The target is an F420H(2)-dependent reductase from the bacterium Amycolatopsis, and the binder is a nanobody of 126 residues.

Target sequence, which may be one domain of the enzyme: MSTREEALLDLVGTRTFATLATLRRDGTPQLSTVVYQWDGGVLHVPTTADRAKARNLRRDPRVVAHVAGENGLAYAVLDGMAELSPVSEAPGDETGREMLARFGSFDPQPVDEDRYFRRMVDEQRLIIRLNPTRVYGLAPGELPVPD

Starting nanobody: QVQLVESGGGLVQAGGSLRLSCAVSGRSFNIFALGWFRQAPGKEREFVATITVIEGSTLYADSVKGRFTISRDTAKNMVFLQMNSLKIEDTALYYCAVIEVYNDPRGGLLTKTDYWGQGTQVTVSS

Backbone model:
Amino acid sequence: MSTREEALLDLVGTRTFATLATLRRDGTPQLSTVVYQWDGGVLHVPTTADRAKARNLRRDPRVVAHVAGENGLAYAVLDGMAELSPVSEAPGDETGREMLARFGSFDPQPVDEDRYFRRMVDEQRLIIRLNPTRVYGLAPGELPVPD
Amino acid sequence: QVQLVESGGGLVQAGGSLRLSCAVSGRSFNIFALGWFRQAPGKEREFVATITVIEGSTLYADSVKGRFTISRDTAKNMVFLQMNSLKIEDTALYYCAVIEVYNDPRGGLLTKTDYWGQGTQVTVSS
Repeated sequence: MSTREEALLDLVGTRTFATLATLRRDGTPQLSTVVYQWDGGVLHVPTTADRAKARNLRRDPRVVAHVAGENGLAYAVLDGMAELSPVSEAPGDETGREMLARFGSFDPQPVDEDRYFRRMVDEQRLIIRLNPTRVYGLAPGELPVPD
Repeated sequence: QVQLVESGGGLVQAGGSLRLSCAVSGRSFNIFALGWFRQAPGKEREFVATITVIEGSTLYADSVKGRFTISRDTAKNMVFLQMNSLKIEDTALYYCAVIEVYNDPRGGLLTKTDYWGQGTQVTVSS
């Protein structure tokens, strides 16, 4: 892995929001802002089964994520293929447990696991896993500040 | 960074209604949700309601579900709490807060609630 690629992936690992692009049936992009966890070289995005991004990726797994840096110039793009977890269908199922492990901190008070798992089912929660095949962009600090 | 100013508190009879407002100013790229919390005398601060920025998903404490509604006006950077069927137990200092989220290298996401308003008093009388 090049020093440039390391810097781009470091950017991904320090941010929490991305623009996610999925493909509509007619091939045009559908864009949305998502929250994510970067773990094990995979971008994990929580969603619900009724969202456009989930329906699009079920049909066509091609996906792109754009992650912006703090200064407005740096960014990383992840091209890849999506894998979708099963939709949570029973309290405490594998998807619900992964949601709790990765995103349980979203709850503003100590987690009641039974209530959490039921909510995952009620919301039809699933996790998008973007497996990057290509990383490119503009690494932090590559453009000098003019005098 | 982020400043929050609550308003709309006051004295109200049980069964009545109040609408709290929170003006949010400043910038953060890590804002996940906006929320209301409350603290009654001699008790710990407790969660009341949150609304997520991206999805607009709401979450309520059991004690207020069905009676309170959180909403926001994105164009005005305002967050609201509509409080109906007020009970004496709802008497508290109500705080608006920003919930920020960061990646945890060990898995999951870390939340921070570093930005709070000064609070607005709600007093429910019999």

The site combines strand residues such as Phe17, Thr33 and Gln37 with a helix carrying Phe103 and Phe106 and the loop around Pro108 that follows it. Several target arginines, including Arg15, Arg115, Arg119 and Arg125, lie among them. Numbering runs sequentially along each chain and follows no antibody scheme. Nothing here rests on binding measurements: every structure and effect is a prediction.

Each design makes one replacement in the parent sequence, meaning the best nanobody so far, and is compared with it.

What does G107P do to CDR3, where the binder's Gly107 has no steady contact with the target? Predicted affinity falls sharply, and the glycine stays. The variant has no reliable binding pose. Glycine can adopt backbone angles that proline's ring forbids, so the loop may need that freedom to position its other residues.

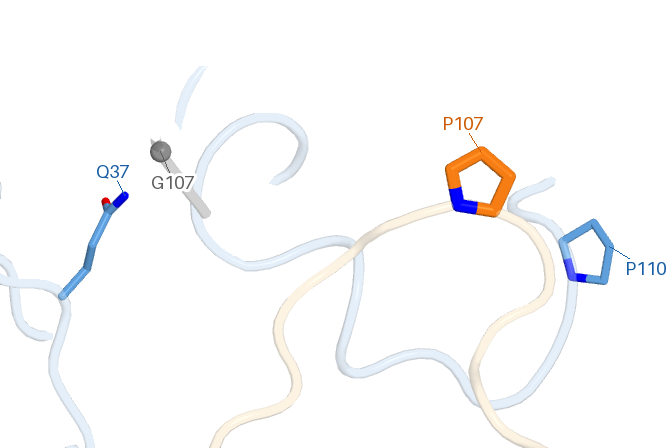
G107P laid onto the parent's pose near target Gln37 and Pro110, with the old side chain in gray, the new one in orange and target residues in blue. Only one of the repeated predictions is pictured each time, with dashes for its possible hydrogen bonds; the text follows the consensus of the predictions, so the two can differ.

How does F29D fare in CDR1, where Phe29 only grazes the target's Arg15 and Phe17? The replacement is predicted to be helpful, and this design becomes the parent sequence. Asp29 rests against Arg15 and forms a salt bridge with it, so a little-used ring gives way to a complementary charge. That probably outweighs the hydrogen bonds lost from the binder's Val101 and Asn103. The binder's Ile54 also picks up target Val34.

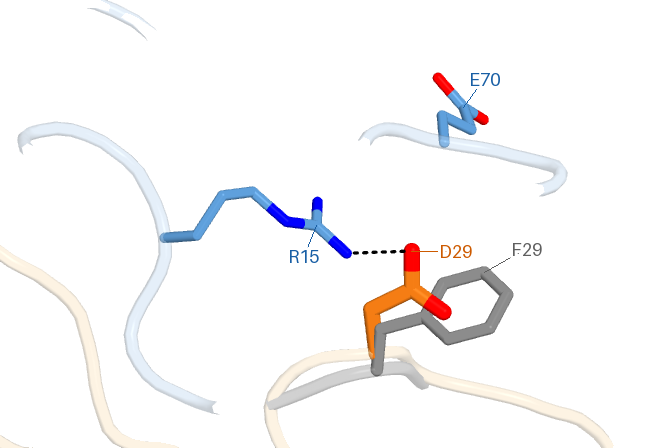
F29D beside the target's Arg15 and Glu70.

Does T52M matter, given that Thr52 in CDR2 makes no consistent contact? It is predicted to be harmless but brings no gain, so the parent sequence is kept. Methionine finds no steady partner either, presumably because this position lies too far from the target. A new backbone hydrogen bond from the binder's Glu55 to target Arg51 makes no evident difference.

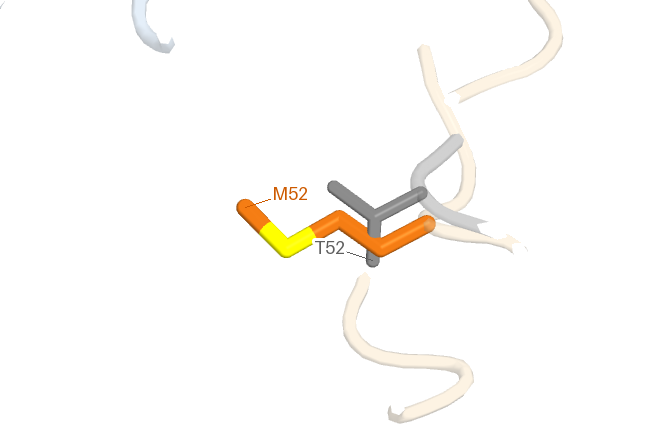
T52M, with no target residue close enough to be drawn.

What happens with E55I, at a CDR2 glutamate that lies against the target's Arg51 and forms a salt bridge with Arg125? The predicted effect is strongly negative, and Glu55 is retained. No dependable pose emerges. Isoleucine cannot pair with either arginine, and the loss of charge complementarity is a likely part of the cost.

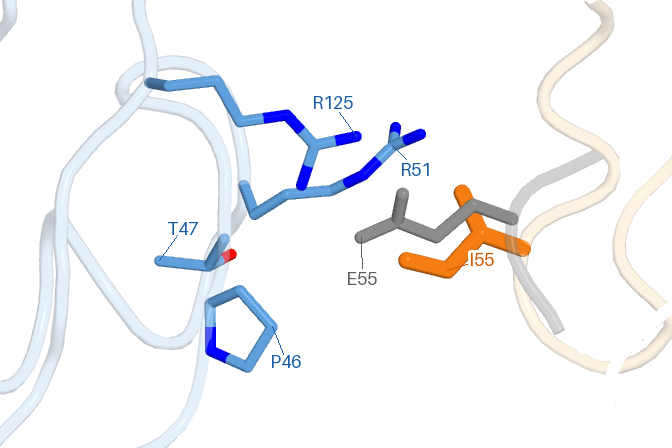
E55I among the target's Pro46, Thr47, Arg51 and Arg125.

How does V101K play out in CDR3, where Val101 nestles against the target's Thr16, Phe17 and Phe106? It is predicted to be very harmful and is dropped. The complex no longer settles into a clear arrangement. Lysine is long and charged, which probably suits a spot between aromatic rings much less than compact, nonpolar valine does.

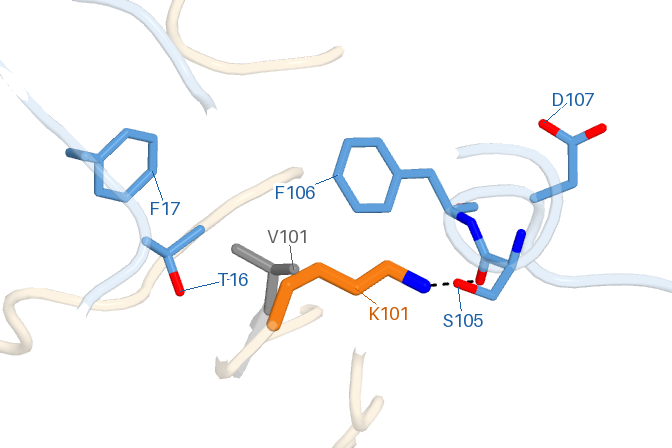
V101K with the target's Thr16, Phe17 and Phe106.

What about D29E, which lengthens the binder acid that touches and pairs with target Arg15? Predicted affinity is essentially unchanged, and Asp29 remains. Glu29 keeps the salt bridge, though not the close packing. The charge seems to matter more here than the exact reach.

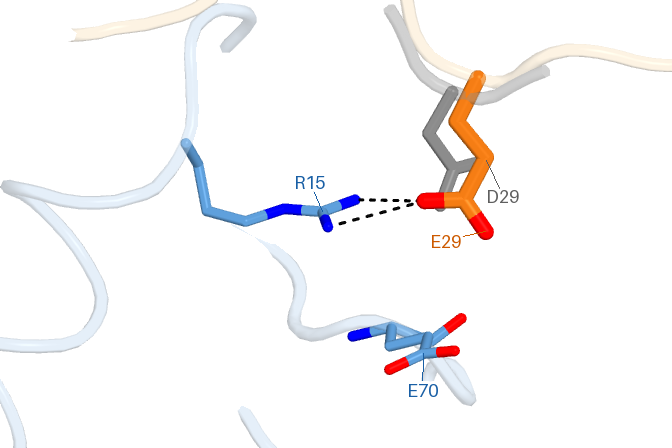
D29E near the target's Arg15 and Glu70.

And D29Y, which puts a phenol ring in place of that same partner of Arg15? Predicted affinity falls, so the parent sequence stands. Tyr29 has no salt bridge and only brushes target Phe17, much like the original phenylalanine. Both acids outperform both aromatics, which points to the charge pair as this position's contribution.

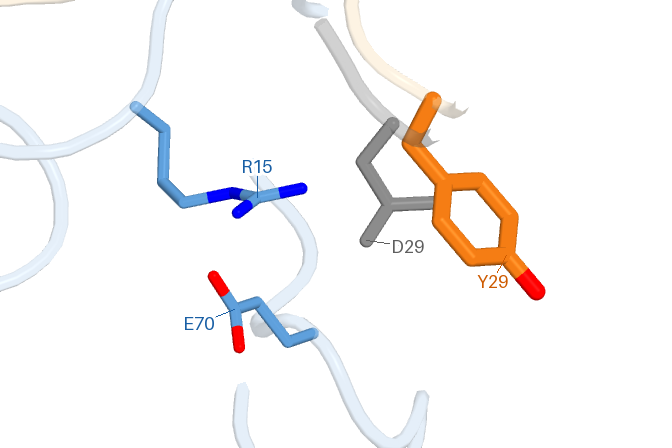
D29Y shown with the target's Arg15 and Glu70.

What comes of T111I in CDR3, where Thr111 hydrogen-bonds to the backbone of target Ser105 and leans on Phe106? The predicted effect is negative, and threonine is kept. Ile111 touches both residues but has no hydroxyl for the hydrogen bond. The binder's Leu109 also loses its bond to Ser105, and Val101 loses target Phe17. Polar contacts appear elsewhere, including a salt bridge from Glu55 to target Arg51, but apparently do not compensate.

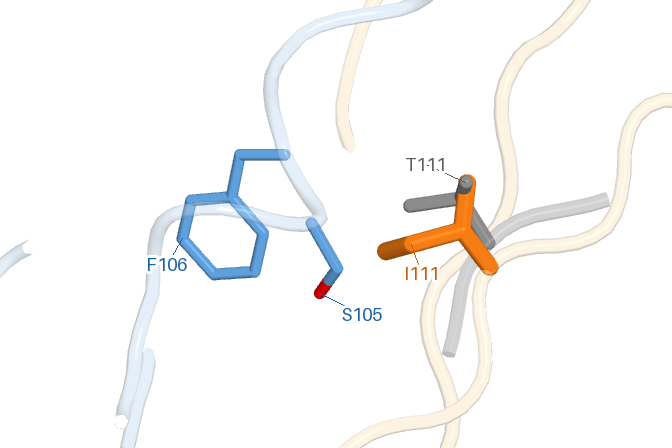
T111I next to the target's Ser105 and Phe106.

Where does I54E lead, given that Ile54 in CDR2 sits on the target's Phe17, Thr33 and Val34? It is predicted to be harmful and is not carried forward. Glu54 holds on to Thr33 alone, and its neighbor Glu55 stops packing against target Arg51. This largely nonpolar strand surface probably offers a carboxylate little in return for the lost hydrophobic contact.

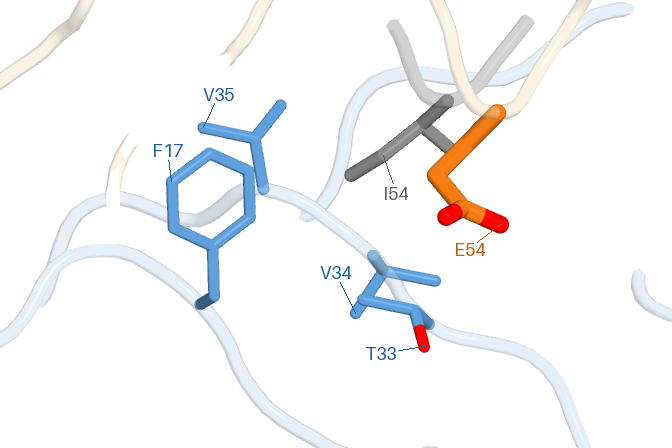
I54E over the target's Phe17, Thr33, Val34 and Val35.

What is the effect of L109W? Leu109 in CDR3 contacts the target's Gln37, Phe103 and Phe106, and its backbone hydrogen-bonds to Ser105. Predicted affinity drops, and leucine stays. Trp109 reaches Thr16 and Tyr36 and bonds to the backbone of Arg102, but gives up Phe103 and Ser105. The binder's Val101 and Thr111 also part from target Phe17 and Phe106, respectively. Despite new hydrogen bonds elsewhere, the bulky ring seems to disturb the packing around it.

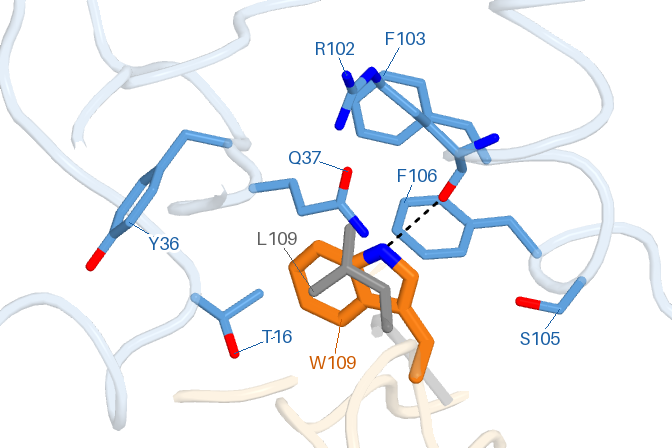
L109W with the target's Thr16, Tyr36, Gln37, Arg102, Phe103 and Phe106.

How does E55W compare, placing a large aromatic where the binder's glutamate meets target Arg51 and Arg125? The predicted effect is negative, so Glu55 is kept. Trp55 lies against Val34 and engages neither arginine. That contact may explain why it costs less than isoleucine, but both results suggest that nonpolar bulk is a poor substitute for the acid.

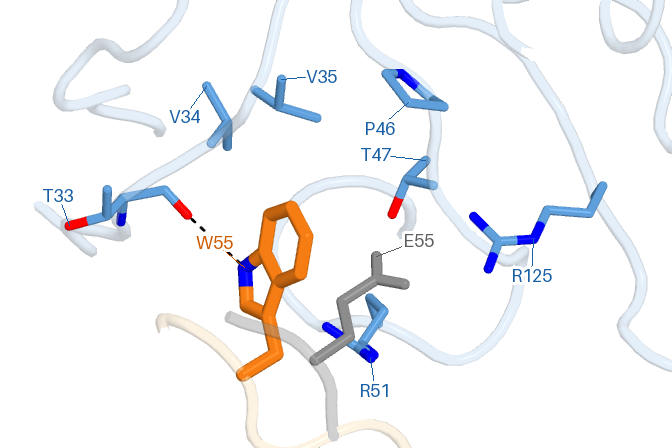
E55W near the target's Val34, Arg51 and Arg125.

What does V101H bring to the valine's place against target Thr16, Phe17 and Phe106? Predicted affinity falls steeply, and the parent sequence is unchanged. As with lysine, no trustworthy pose is found. Histidine is often uncharged, so size or polarity may be enough to upset this position.

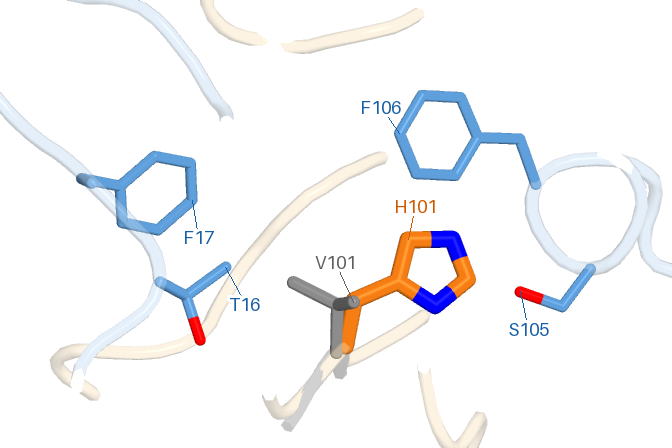
V101H beside the target's Thr16, Phe17, Ser105 and Phe106.

What follows from F32L in CDR1, where Phe32 presses on the target's Phe106? Predicted affinity rises, and Leu32 joins Asp29 in the parent sequence. Leucine touches the same ring and nothing else changes, so the contacts do not explain the gain. A smaller, more flexible side chain may simply fit more comfortably.

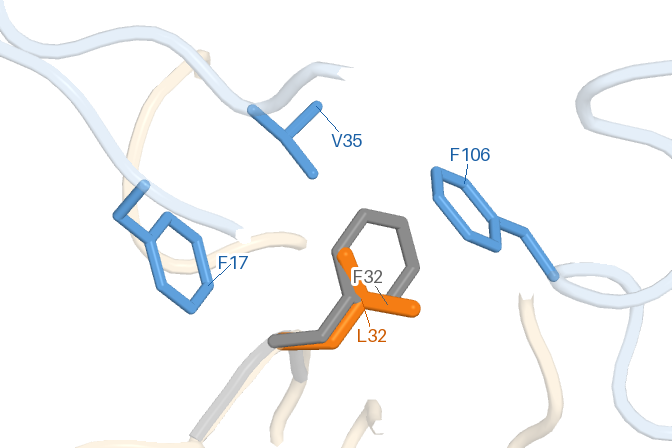
F32L with the target's Phe17, Val35 and Phe106.

How does L59E turn out in CDR2, where Leu59 touches the target's Pro108 and Arg119? It is predicted to be harmful and is set aside. Glu59 forms a salt bridge with Arg119, but it loses Pro108 and comes close to the target's negatively charged Asp107. Repulsion and lost packing probably outweigh the new pair, a reminder to check all of a charge's neighbors.

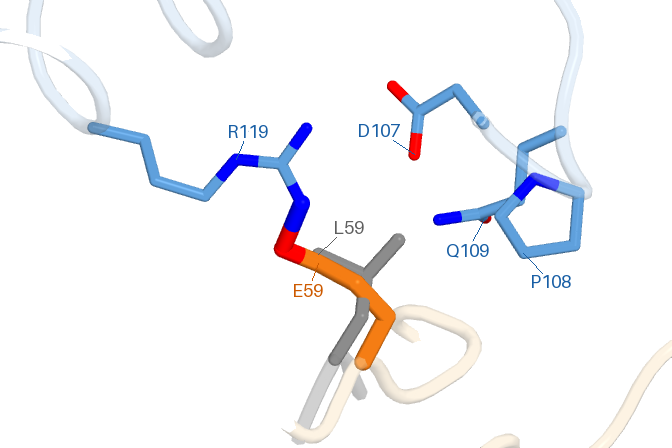
L59E among the target's Asp107, Pro108, Gln109 and Arg119.

What about V101R, with the binder's Val101 now resting on target Phe17 and Phe106? The predicted effect is heavily negative, and valine stays. The nanobody again has no well-defined pose. Lysine, histidine and arginine are all larger and more polar than valine, so these designs cannot separate crowding from the cost of burying a polar group.

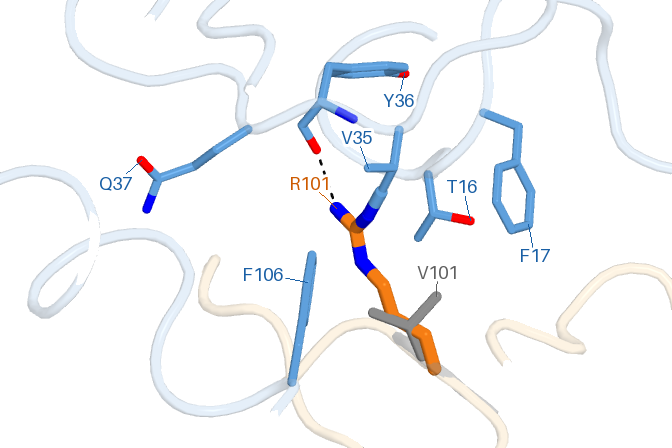
V101R with target residues including Thr16, Phe17, Gln37 and Phe106.

What does N103L do in CDR3, where Asn103 hydrogen-bonds to the backbone of the target's Gly13 and Arg15? It is predicted to be severely harmful, and asparagine is retained. The binding arrangement becomes too uncertain to describe. Leucine is similar in size but its side chain cannot make hydrogen bonds, which suggests that the amide helps anchor the loop.

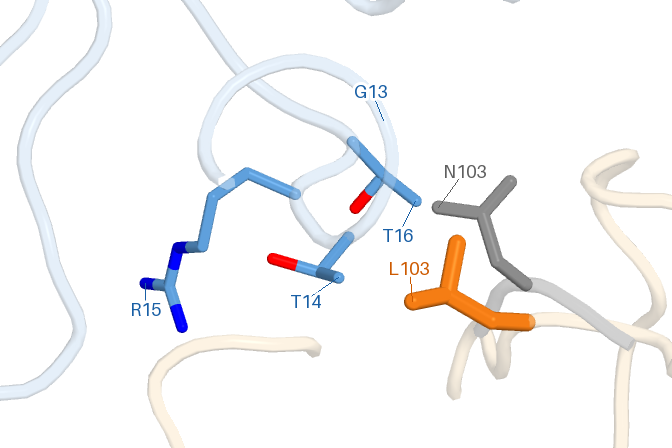
N103L laid onto the parent's pose beside the target's Gly13, Thr14, Arg15 and Thr16.

How does L59F fare at the binder leucine that contacts target Pro108 and Arg119? The predicted effect is positive, and Phe59 enters the parent sequence. The ring keeps both partners and adds Phe106 and Asp107. On either side, the backbones of the binder's Thr58 and Tyr60 gain hydrogen bonds to target Arg119 and Gln109, respectively. A broad, uncharged face seems to suit this loop well enough to offset the contacts lost at the binder's Ile54, Val101 and Asn103.

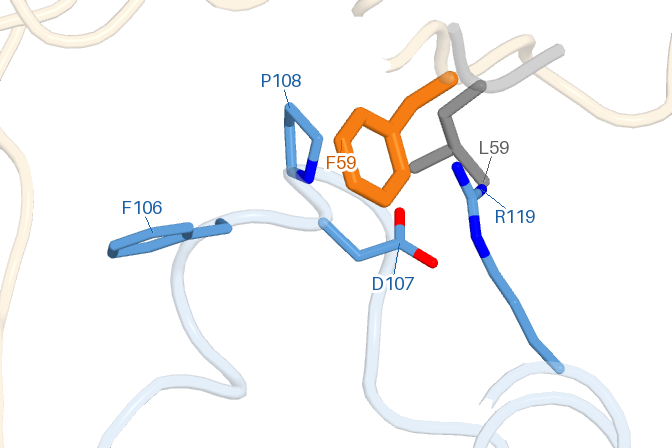
L59F against the target's Phe106, Asp107, Pro108 and Arg119.

What happens with L32Y, where the binder's Leu32 meets target Phe106? Predicted affinity falls a long way, so Leu32 is kept. Tyr32 still touches Phe106, but the binder's Phe59 no longer does, and the hydrogen bonds from Thr58 and Tyr60 disappear, although CDR3 regains some contacts. Leucine also outperforms phenylalanine here, so a ring may crowd this spot, with tyrosine's hydroxyl perhaps adding to the penalty.

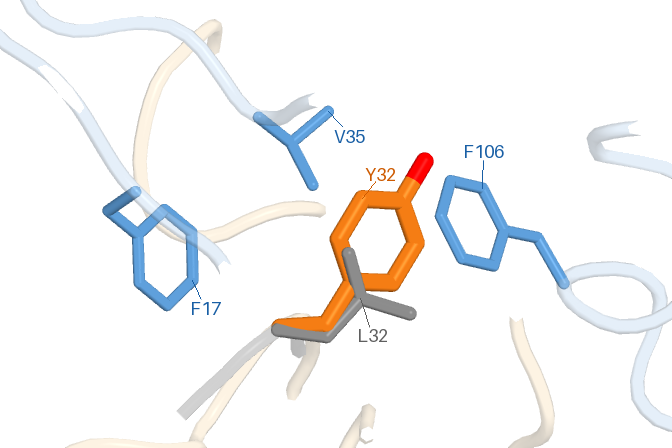
L32Y near the target's Phe17, Val35 and Phe106.

The best design overall is F29D+F32L+L59F. Its modelled interface is confidently placed, and its predicted affinity is far above that of the starting nanobody.

Final sequence: QVQLVESGGGLVQAGGSLRLSCAVSGRSDNILALGWFRQAPGKEREFVATITVIEGSTFYADSVKGRFTISRDTAKNMVFLQMNSLKIEDTALYYCAVIEVYNDPRGGLLTKTDYWGQGTQVTVSS

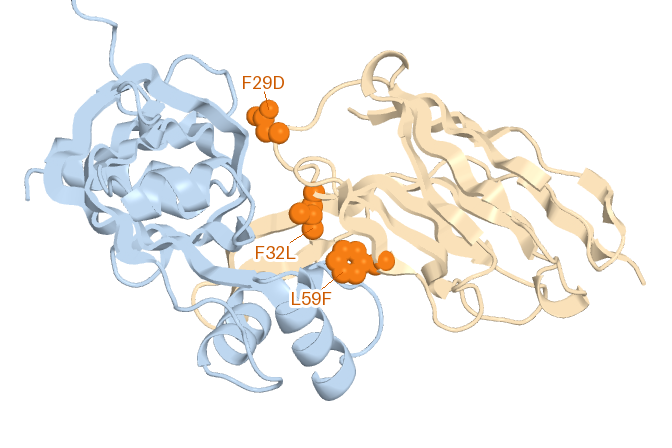
The whole final complex, with the target in pale blue, the binder in pale orange and the side chains that differ from the start as orange spheres.

For this target, the predictions favor well-fitted nonpolar side chains around Phe17, Phe106 and Pro108. On the binder, that means leucine at 32 and 109, isoleucine at 54, compact valine at 101 and phenylalanine at 59. Phe47 in the framework also covers the target's Pro108 and Gln109, though it is not varied here.

Around that core, the predictions favor acids facing the target's arginines: aspartate or glutamate at binder position 29 for Arg15, and glutamate at 55 for Arg125. The binder's untested Asp62 pairs similarly with Arg115. CDR3 does best with glycine at 107, threonine at 111 and asparagine at 103, which in the final model bonds to target Gln37 and the backbone of Trp38.

The changes they disfavor are larger polar residues at binder position 101, aromatic rings at 29 and 32, tryptophan at 109, proline at 107, and nonpolar replacements at 55, 103 or 111. Acids also need careful placement, since glutamate is predicted to weaken binding both on the nonpolar patch under position 54 and at 59, beside the target's Asp107.